Q: What is the target?

A: It is a CRP-like cAMP-binding protein from Actinomycetes.

Q: Here is the target's sequence: MFRDPAGPGPKTCRTARNIPITPRAARWLIQCLTGDTAVDVPDGDVAELAAHLAVRILPAGADAFASGDRPDGVSVIRSGAIELMIGEGPHRRVAQVLRQGDVFGDIPLLLDRDPPYRPRAATTTTCLWIAAEDFRRLVSDRPVLARVWLISCARRFFDSQARLLRLVDGALPQRVARHLLSEARDGVVALPQATLAAMLGIPRPSLNRVLRDFERRRLISLHYRQVRLLDIDGLRRAAHD

And here is the starting design, a 74-residue minibinder: PLFDVDELSEAQRQRLLEAIIDAVAKQYGISYDELLAAYESSGITRDELLRAFARGPDSEEFVALVRRILRARR

Predicted structure:
């Protein structure tokens, strides 16, 4: 629900509906969904997608789903970060951090089920957003767009399987090394140590001990809210041992 | 760009401005009214801010405008 334009209010998202989104932005969204998989998407399908996109702005700390357990639409992150929270009260944990190009909300809508997580903006986050009913119509009526989403879901499933295997296998240093390699983008893991520890399911001091050892071995360097990978081959060896 | 500012109605432009100001204010722990006042004092036009945002909220242009707004605070 939009807030009164004259007054600020509690942490809620704002959706700028009825703003014409460019075909270029829609093609960017399609590229995020398909990644390296080549899909020819006709201009007519791009235009139809663009006609249903809106800009949604989430302040830091805002819940990305409206009140309740079900998403009100599908979001693709243009900038910022979304933490997928699991658990309740003092036992809440970050299961995953979504960043630019990542999508959420679509799978629970496709399955008509409550998601196992609650997404929260870690920092101010801007998304391209599709209302739930429009999403259902798009994938029902447009086979090429349905294929785009099929590819996206398949990629995310593949990545989730790989992530799970990484987390359950090996000693702590091996697990940390694999996690850093999988989370890095352009050689950098732009996540705070507290978030990394939560993702690994370990205490922060335990993570810090491993990270400092990797830094002494010149495998990484530690910076404010990020880890830089210095020796990728060394990290791969550590991930294997 | 995400959208073409020239195709937006006056109401659409105003709603988007308010959403941006709210989000930036919360990001920096500043009240909405304080940041709005700083924006109004900055000399940055609404359309200028919206065009920069449309290029991307992480664009150099938008980040620079936000920094100018923050510097205009009293």
């Amino acid at each position: 629900m939009f807030r009164d334009p004259a007054g600020p209010g509690p942490k809620t998202c704002r959706t700028a509906r009825n703003i014409p989104i460019t075909p270029r932005a829609a093609r960017w969204l399609i590229q995020c969904l398909t990644g390296d998989t080549a899909v020819d998407v006709p201009d007519g399908d791009v235009a139809e997608l663009a006609a249903h996109l809106a800009v949604r702005i989430l302040p830091a700390g805002a819940d990305a789903f409206a009140s309740g357990d079900r998403p009100d639409g599908v979001s693709v992150i243009r900038s910022g970060a979304i933490e997928l929270m699991i658990g309740e009260g003092p036992h809440r944990r970050v299961a995953q951090v979504l960043r630019q190009g990542d999508v959420f909300g679509d799978i629970p809508l496709l399955l008509d089920r409550d998601p196992p997580y609650r997404p929260r903006a870690a920092t101010t986050t801007t998304c391209l957003w599709i209302a739930a009913e429009d999403f259902r119509r798009l994938v029902s009526d447009r086979p090429v767009l349905a294929r785009v989403w099929l590819i996206s879901c398949a990629r995310r499933f593949f990545d989730s399987q790989a992530r799970l295997l990484r987390l359950v296998d090996g000693a702590l240093p091996q697990r940390v090394a694999r996690h850093l390699l999988s989370e890095a983008r352009d050689g950098v893991v732009a996540l705070p140590q507290a978030t990394l520890a939560a993702m690994l399911g370990i205490p922060r001091p335990s993570l810090n001990r491993v990270l400092r050892d990797f830094e002494r071995r010149r495998l990484i360097s530690l910076h404010y809210r990020q880890v830089r990978l210095l020796d990728i081959d060394g990290l791969r060896r550590a991930a294997h041992d | 760009p995400l959208f073409d500012v020239d195709e937006l109605s006056e109401a659409q432009r105003q709603r988007l401005l308010e959403a941006i100001i709210d989000a930036v204010a919360k990001q920096y722990g500043i009240s909405y009214d304080e940041l709005l006042a700083a924006y109004e004092s900055s000399g940055i036009t609404r359309d200028e801010l919206l065009r920069a945002f449309a290029r991307g909220p992480d664009s150099e242009e938008f980040v620079a405008l936000v920094r100018r707004i923050l510097r205009a605070r009293r």

Where does it sit?

A: It lies across a target loop bearing Ile19 and Thr22, and strands bearing Val55, Ile57, Arg78 and Thr126. All structures and outcomes here are computed predictions, plausible but unconfirmed by experiment.

Q: What does p.Ala19Gln do in the binder's first helix?

A: It is predicted to boost binding and becomes the baseline, the design that subsequent edits build on and are compared with. Alanine rests against target Arg14, whereas glutamine hydrogen-bonds to that residue's backbone. This may outweigh the loss of binder Asp22's salt bridge to the same arginine.

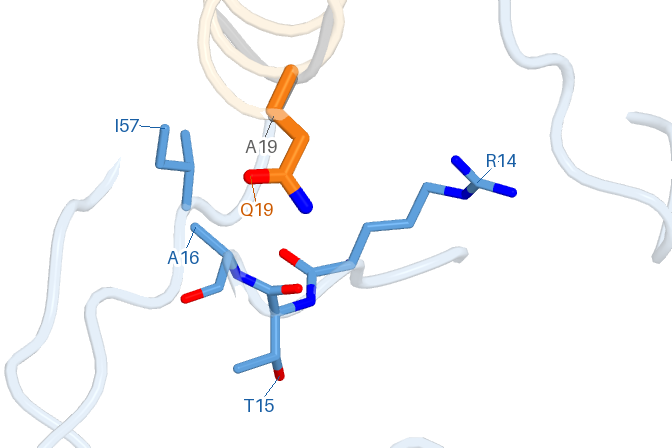
The p.Ala19Gln edit, old side chain gray and new orange, with target Arg14, Thr15, Ala16 and Ile57 in blue. Dashes in these pictures mark polar contacts in a single prediction; some don't hold up in repeat predictions, and the text doesn't count them.

Q: What about p.Leu2Ala, in the opening loop, with p.Gln19Lys?

A: The pair is far inferior by the score. In the baseline, Leu2 pairs backbones with target Thr22 and leans on Arg78, while Gln19 bonds to target Arg14. The variant cannot be placed reliably, and neither edit can be blamed alone.

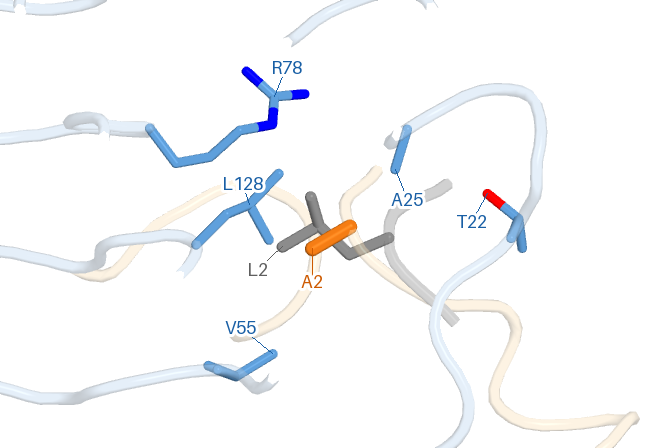
The p.Leu2Ala edit with target Thr22, Val55, Arg78 and Leu128.

Q: And p.Glu10Asp in the first helix with p.Phe53Asn in the third?

A: This step is predicted to diminish binding sharply. Glu10 has no lasting target contact, but Phe53 covers target Ile57 and Thr126. No dependable arrangement emerges afterward. Losing the ring is the likelier cause, though the edits come together.

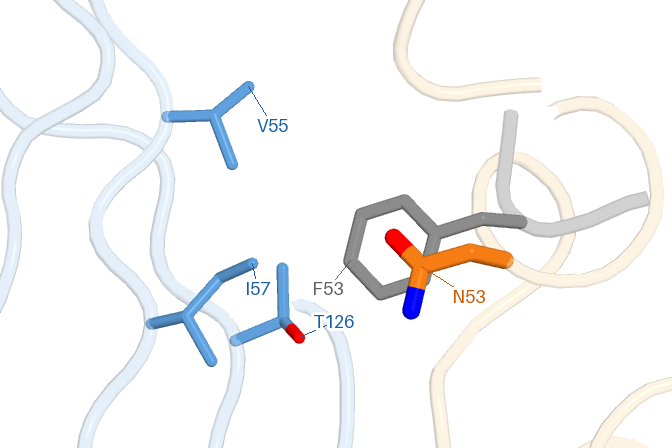
The p.Phe53Asn edit beside target Val55, Ile57 and Thr126.

Q: How does p.Ala23Ser, in the first helix, fare with the loop edit p.Gly56Ala?

A: By the score, it is inferior. Ala23 nestles against target Pro59 and hydrogen-bonds through its backbone to Thr124; serine only grazes them. Position 56 skims target Arg78 either way. A hydroxyl may suit that snug spot poorly, or the loop may need glycine's flexibility.

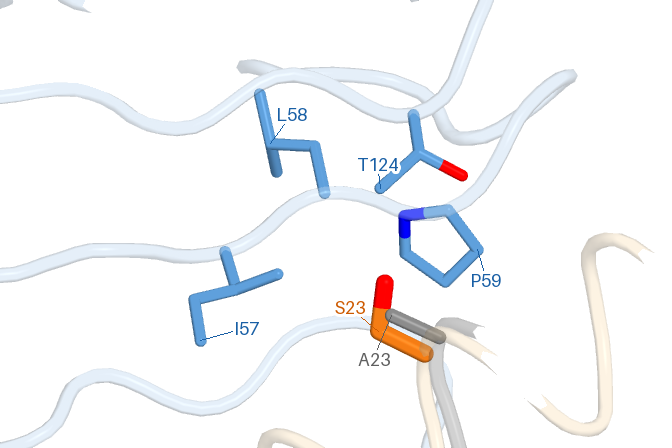
The p.Ala23Ser edit near target Ile57, Leu58, Pro59 and Thr124.

Q: What happens with p.Phe53His alone?

A: Predicted binding diminishes greatly. Histidine keeps phenylalanine's contact with target Ile57 but loses Thr126. A smaller, more polar ring apparently covers this largely nonpolar patch less well, which also fits the asparagine result.

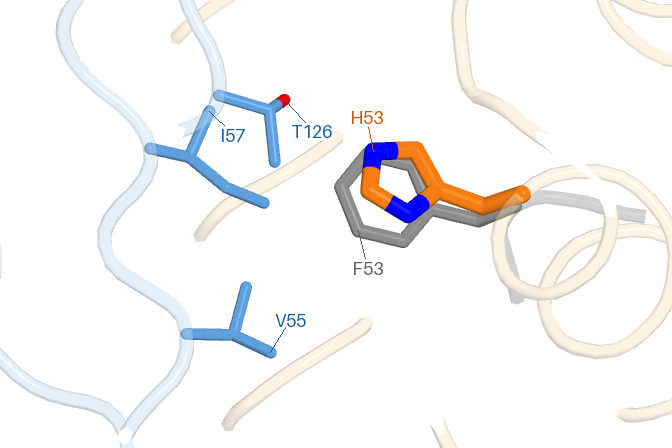
The p.Phe53His edit with target Val55, Ile57 and Thr126.

Q: Back in the opening loop, what about p.Phe3Leu?

A: It is far inferior by the score. Phe3 lies against target Ile19 and Val55, which leucine scarcely reaches. Farther away, binder Phe53, Arg55 and Pro57 lose contacts too, suggesting that the ring helps seat the whole binder.

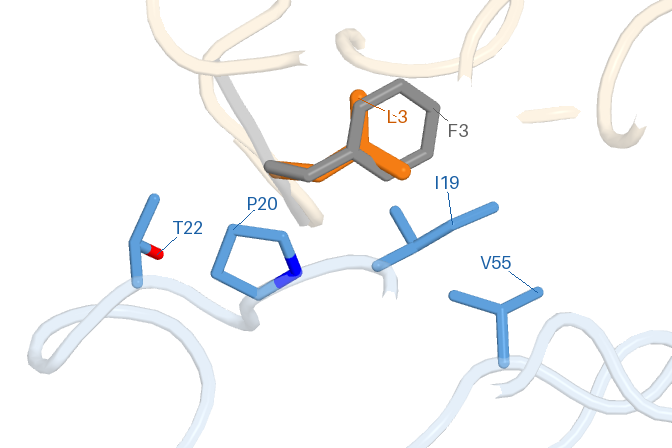
The p.Phe3Leu edit among target Ile19, Pro20, Thr22 and Val55.

Q: And p.Phe3Trp?

A: This is also predicted to diminish binding sharply. Tryptophan retains target Ile19 and Val55, while binder Pro57 leaves target Thr126 and binder Leu2 gains target Leu128. The bulkier ring may shift the binder, so shape seems to matter beyond hydrophobicity.

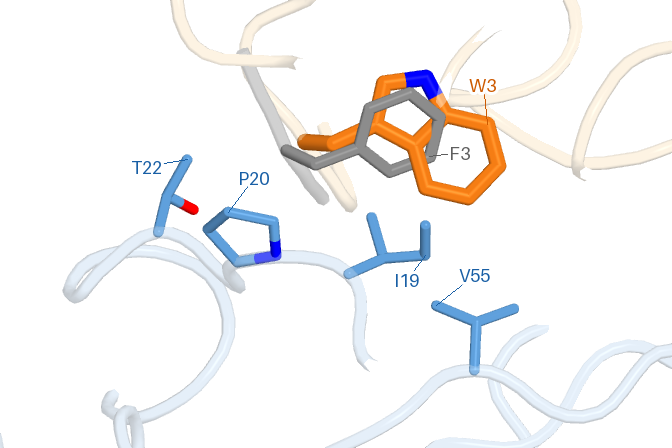
The p.Phe3Trp edit among target Ile19, Pro20, Thr22 and Val55.

Q: What comes of p.Leu2Phe with p.Asp33Ala, in the second helix?

A: The score rates the pair far inferior. Like leucine, phenylalanine bonds to target Thr22 and meets Arg78, and it adds Val55. Position 33 has no stable target contact before or after. The contacts do not explain the drop.

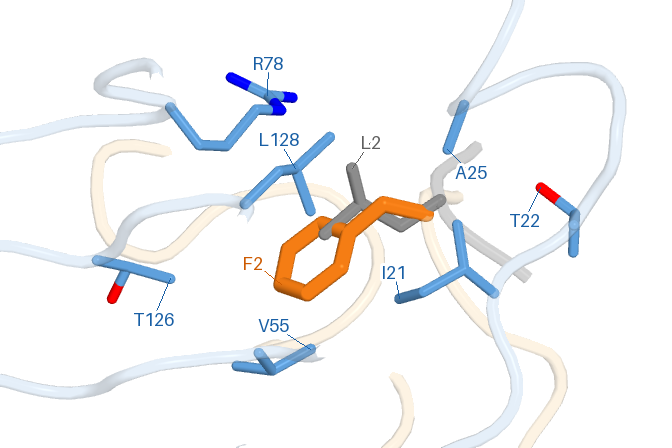
The p.Leu2Phe edit with target Thr22, Val55, Arg78 and Leu128.

Q: How about p.Leu8Tyr, just before the first helix?

A: It is predicted to diminish binding, so the baseline still carries only p.Ala19Gln. Leucine touches target Ile19, and tyrosine touches both Ile19 and Pro20. Its bulk or hydroxyl may carry a cost that the contacts do not reveal.

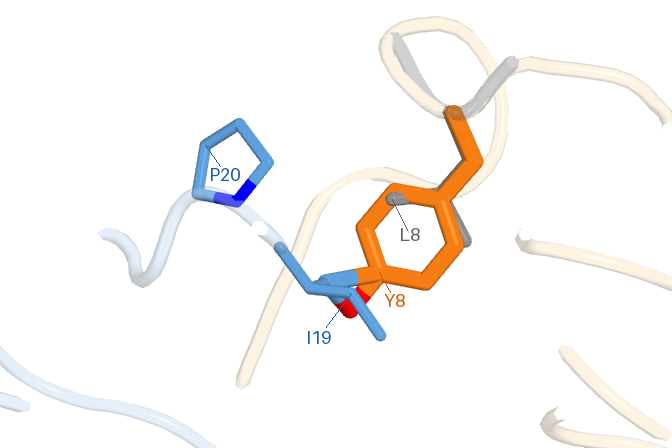
The p.Leu8Tyr edit beside target Ile19 and Pro20.

Q: Within the first helix, what do p.Arg15His and p.Ile20Leu do?

A: Together they are superior by the score, and both enter the baseline. Arg15 only brushes target Arg17, whereas histidine settles against Ala16. Leu20 rests on target Ile57, which isoleucine hardly reaches. Binder Phe53 also gains target Val55, although binder Arg55 loses its backbone bond to target Arg78. Closer packing may explain the gain, but neither edit can be credited separately.

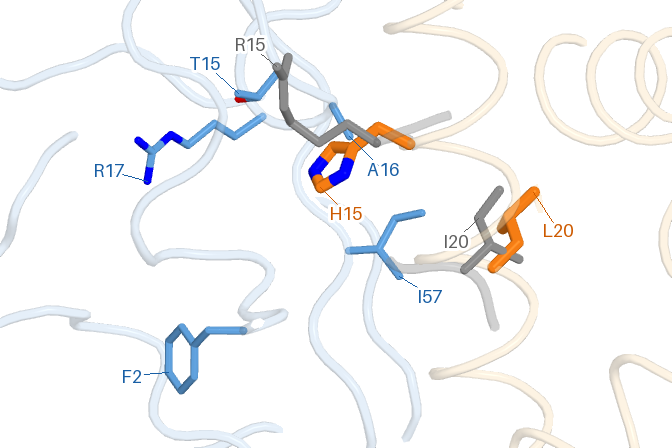
The p.Arg15His and p.Ile20Leu edits with target Phe2, Ala16, Arg17 and Ile57.

Q: And p.Leu16Ile in that helix, with p.Leu70Ala in the fourth?

A: This step is predicted to boost binding, and both edits carry forward. Position 16 meets target Ile19 with either side chain, and position 70 has no persistent target contact. Binder Asp58 picks up target Ser79. A subtle repacking is possible, but the cause remains unclear.

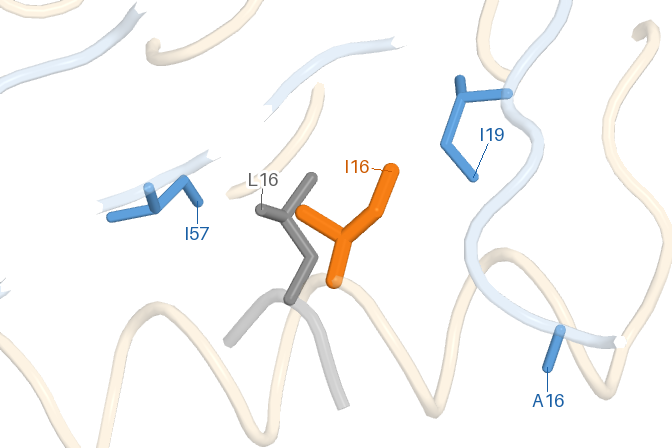
The p.Leu16Ile edit near target Ala16, Ile19 and Ile57.

Q: At the same position, what does p.Ile16Asn do?

A: It is far inferior by the score. Isoleucine sits against target Ile19, while the asparagine variant finds no trustworthy placement. Since both leucine and isoleucine serve here, the position probably needs a hydrophobic side chain; an amide is costly to bury without hydrogen-bond partners.

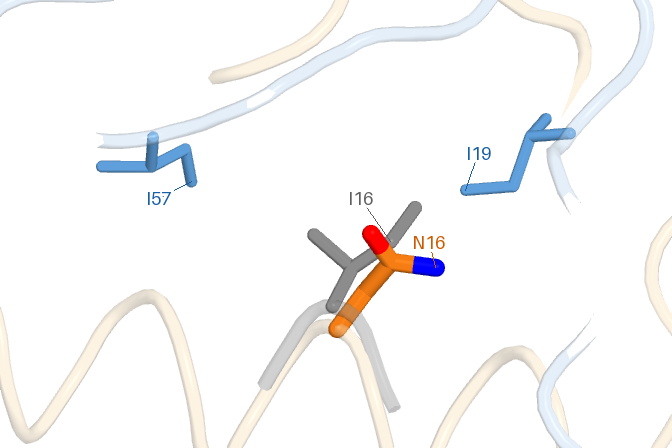
The p.Ile16Asn edit with target Ile19 and Ile57.

Q: What about p.Pro57Asp, in the loop after the third helix?

A: Binding is predicted to diminish greatly. Proline fits against target Arg78, Ser79 and Thr126. Aspartate instead hydrogen-bonds to Ser79 and Thr126, and binder Asp58 loses target Ser79. The new bonds apparently cannot repay the loss of proline's packing and rigidity.

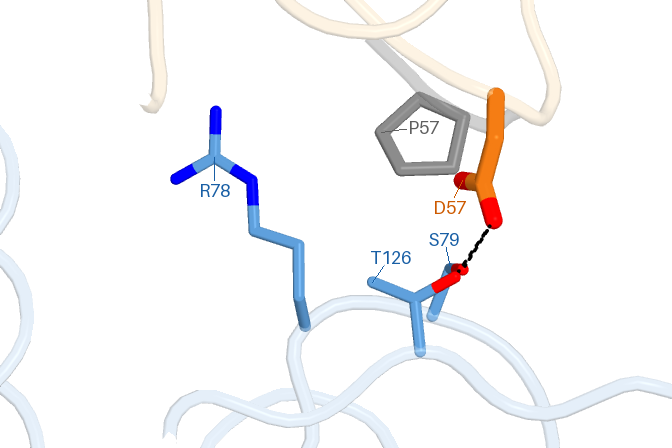
The p.Pro57Asp edit beside target Arg78, Ser79 and Thr126.

Q: How do p.His15Lys and p.Ala23Gln fare together?

A: By the score, they are far inferior, and the baseline stays. There, His15 now lies against target Arg17 and Ala23 against target Pro59. The variant's position is too uncertain to assign contacts. Glutamine might crowd alanine's niche, or lysine might replace the ring poorly.

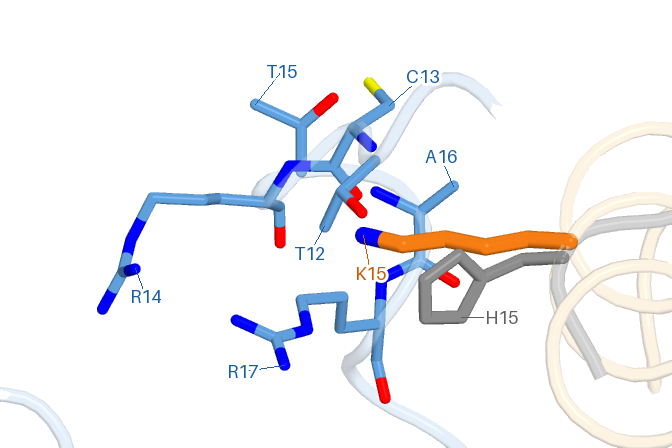
The p.His15Lys edit, overlaid on the earlier design's pose, with target Arg14, Thr15, Ala16 and Arg17.

Q: And p.Asp22Arg, in the first helix?

A: It is predicted to boost binding and joins the baseline. Aspartate contacts target Pro10, while arginine merely skims Pro59. Elsewhere, binder Gln12 gains target Ala16 and binder Lys26 gains target Ala60. Arginine forms no salt bridge with the target, so the benefit may be indirect.

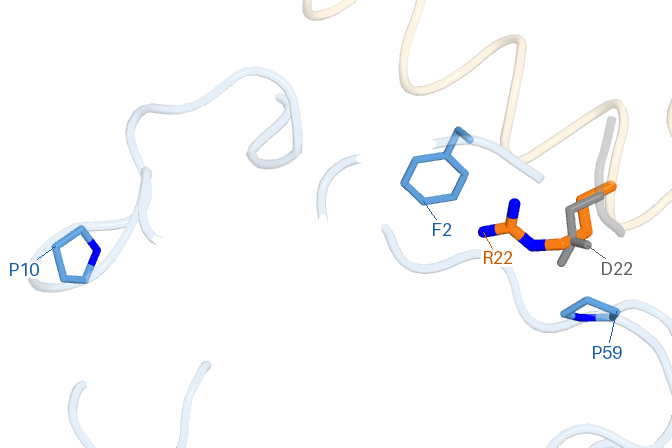
The p.Asp22Arg edit with target Phe2, Pro10 and Pro59.

Q: Which design is best overall?

A: The one carrying p.Arg15His, p.Leu16Ile, p.Ala19Gln, p.Ile20Leu, p.Asp22Arg and p.Leu70Ala. It is far superior to the start by the score, and its interface is predicted with confidence. Its sequence is: PLFDVDELSEAQRQHILEQLIRAVAKQYGISYDELLAAYESSGITRDELLRAFARGPDSEEFVALVRRIARARR

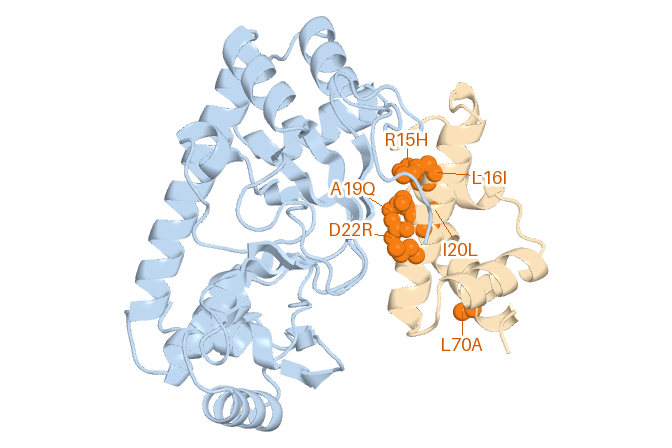
The whole final complex, target pale blue and binder pale orange, with side chains that differ from the start as orange spheres.

Q: What does this target want from a binder?

A: The predictions favor closely fitted hydrophobic side chains. Binder Phe3, Leu8 and Ile16 gather around target Ile19, binder Leu20 and Phe53 cover target Ile57, and both phenylalanines reach target Val55. Binder His15 and Gln19 meet target Phe2, with Gln19 now lying on target Ile57 rather than bonding to Arg14. A small Ala23 suits target Pro59, and a rigid Pro57 suits the target's strands.

Polar links complete the interface: the binder's opening backbone to target Thr22, Gln12 to the backbone of target Asn18, Gln27 to target Thr124, and Asp58 to target Arg78. Arginine is favored over aspartate at binder position 22.

The predictions argue against resizing Phe3, placing tyrosine at position 8, or putting polar residues at 16, 53 or 57. Changes at 2 and 23 also look risky, though they appear only in paired edits. An added contact or hydrogen bond does not by itself improve predicted binding.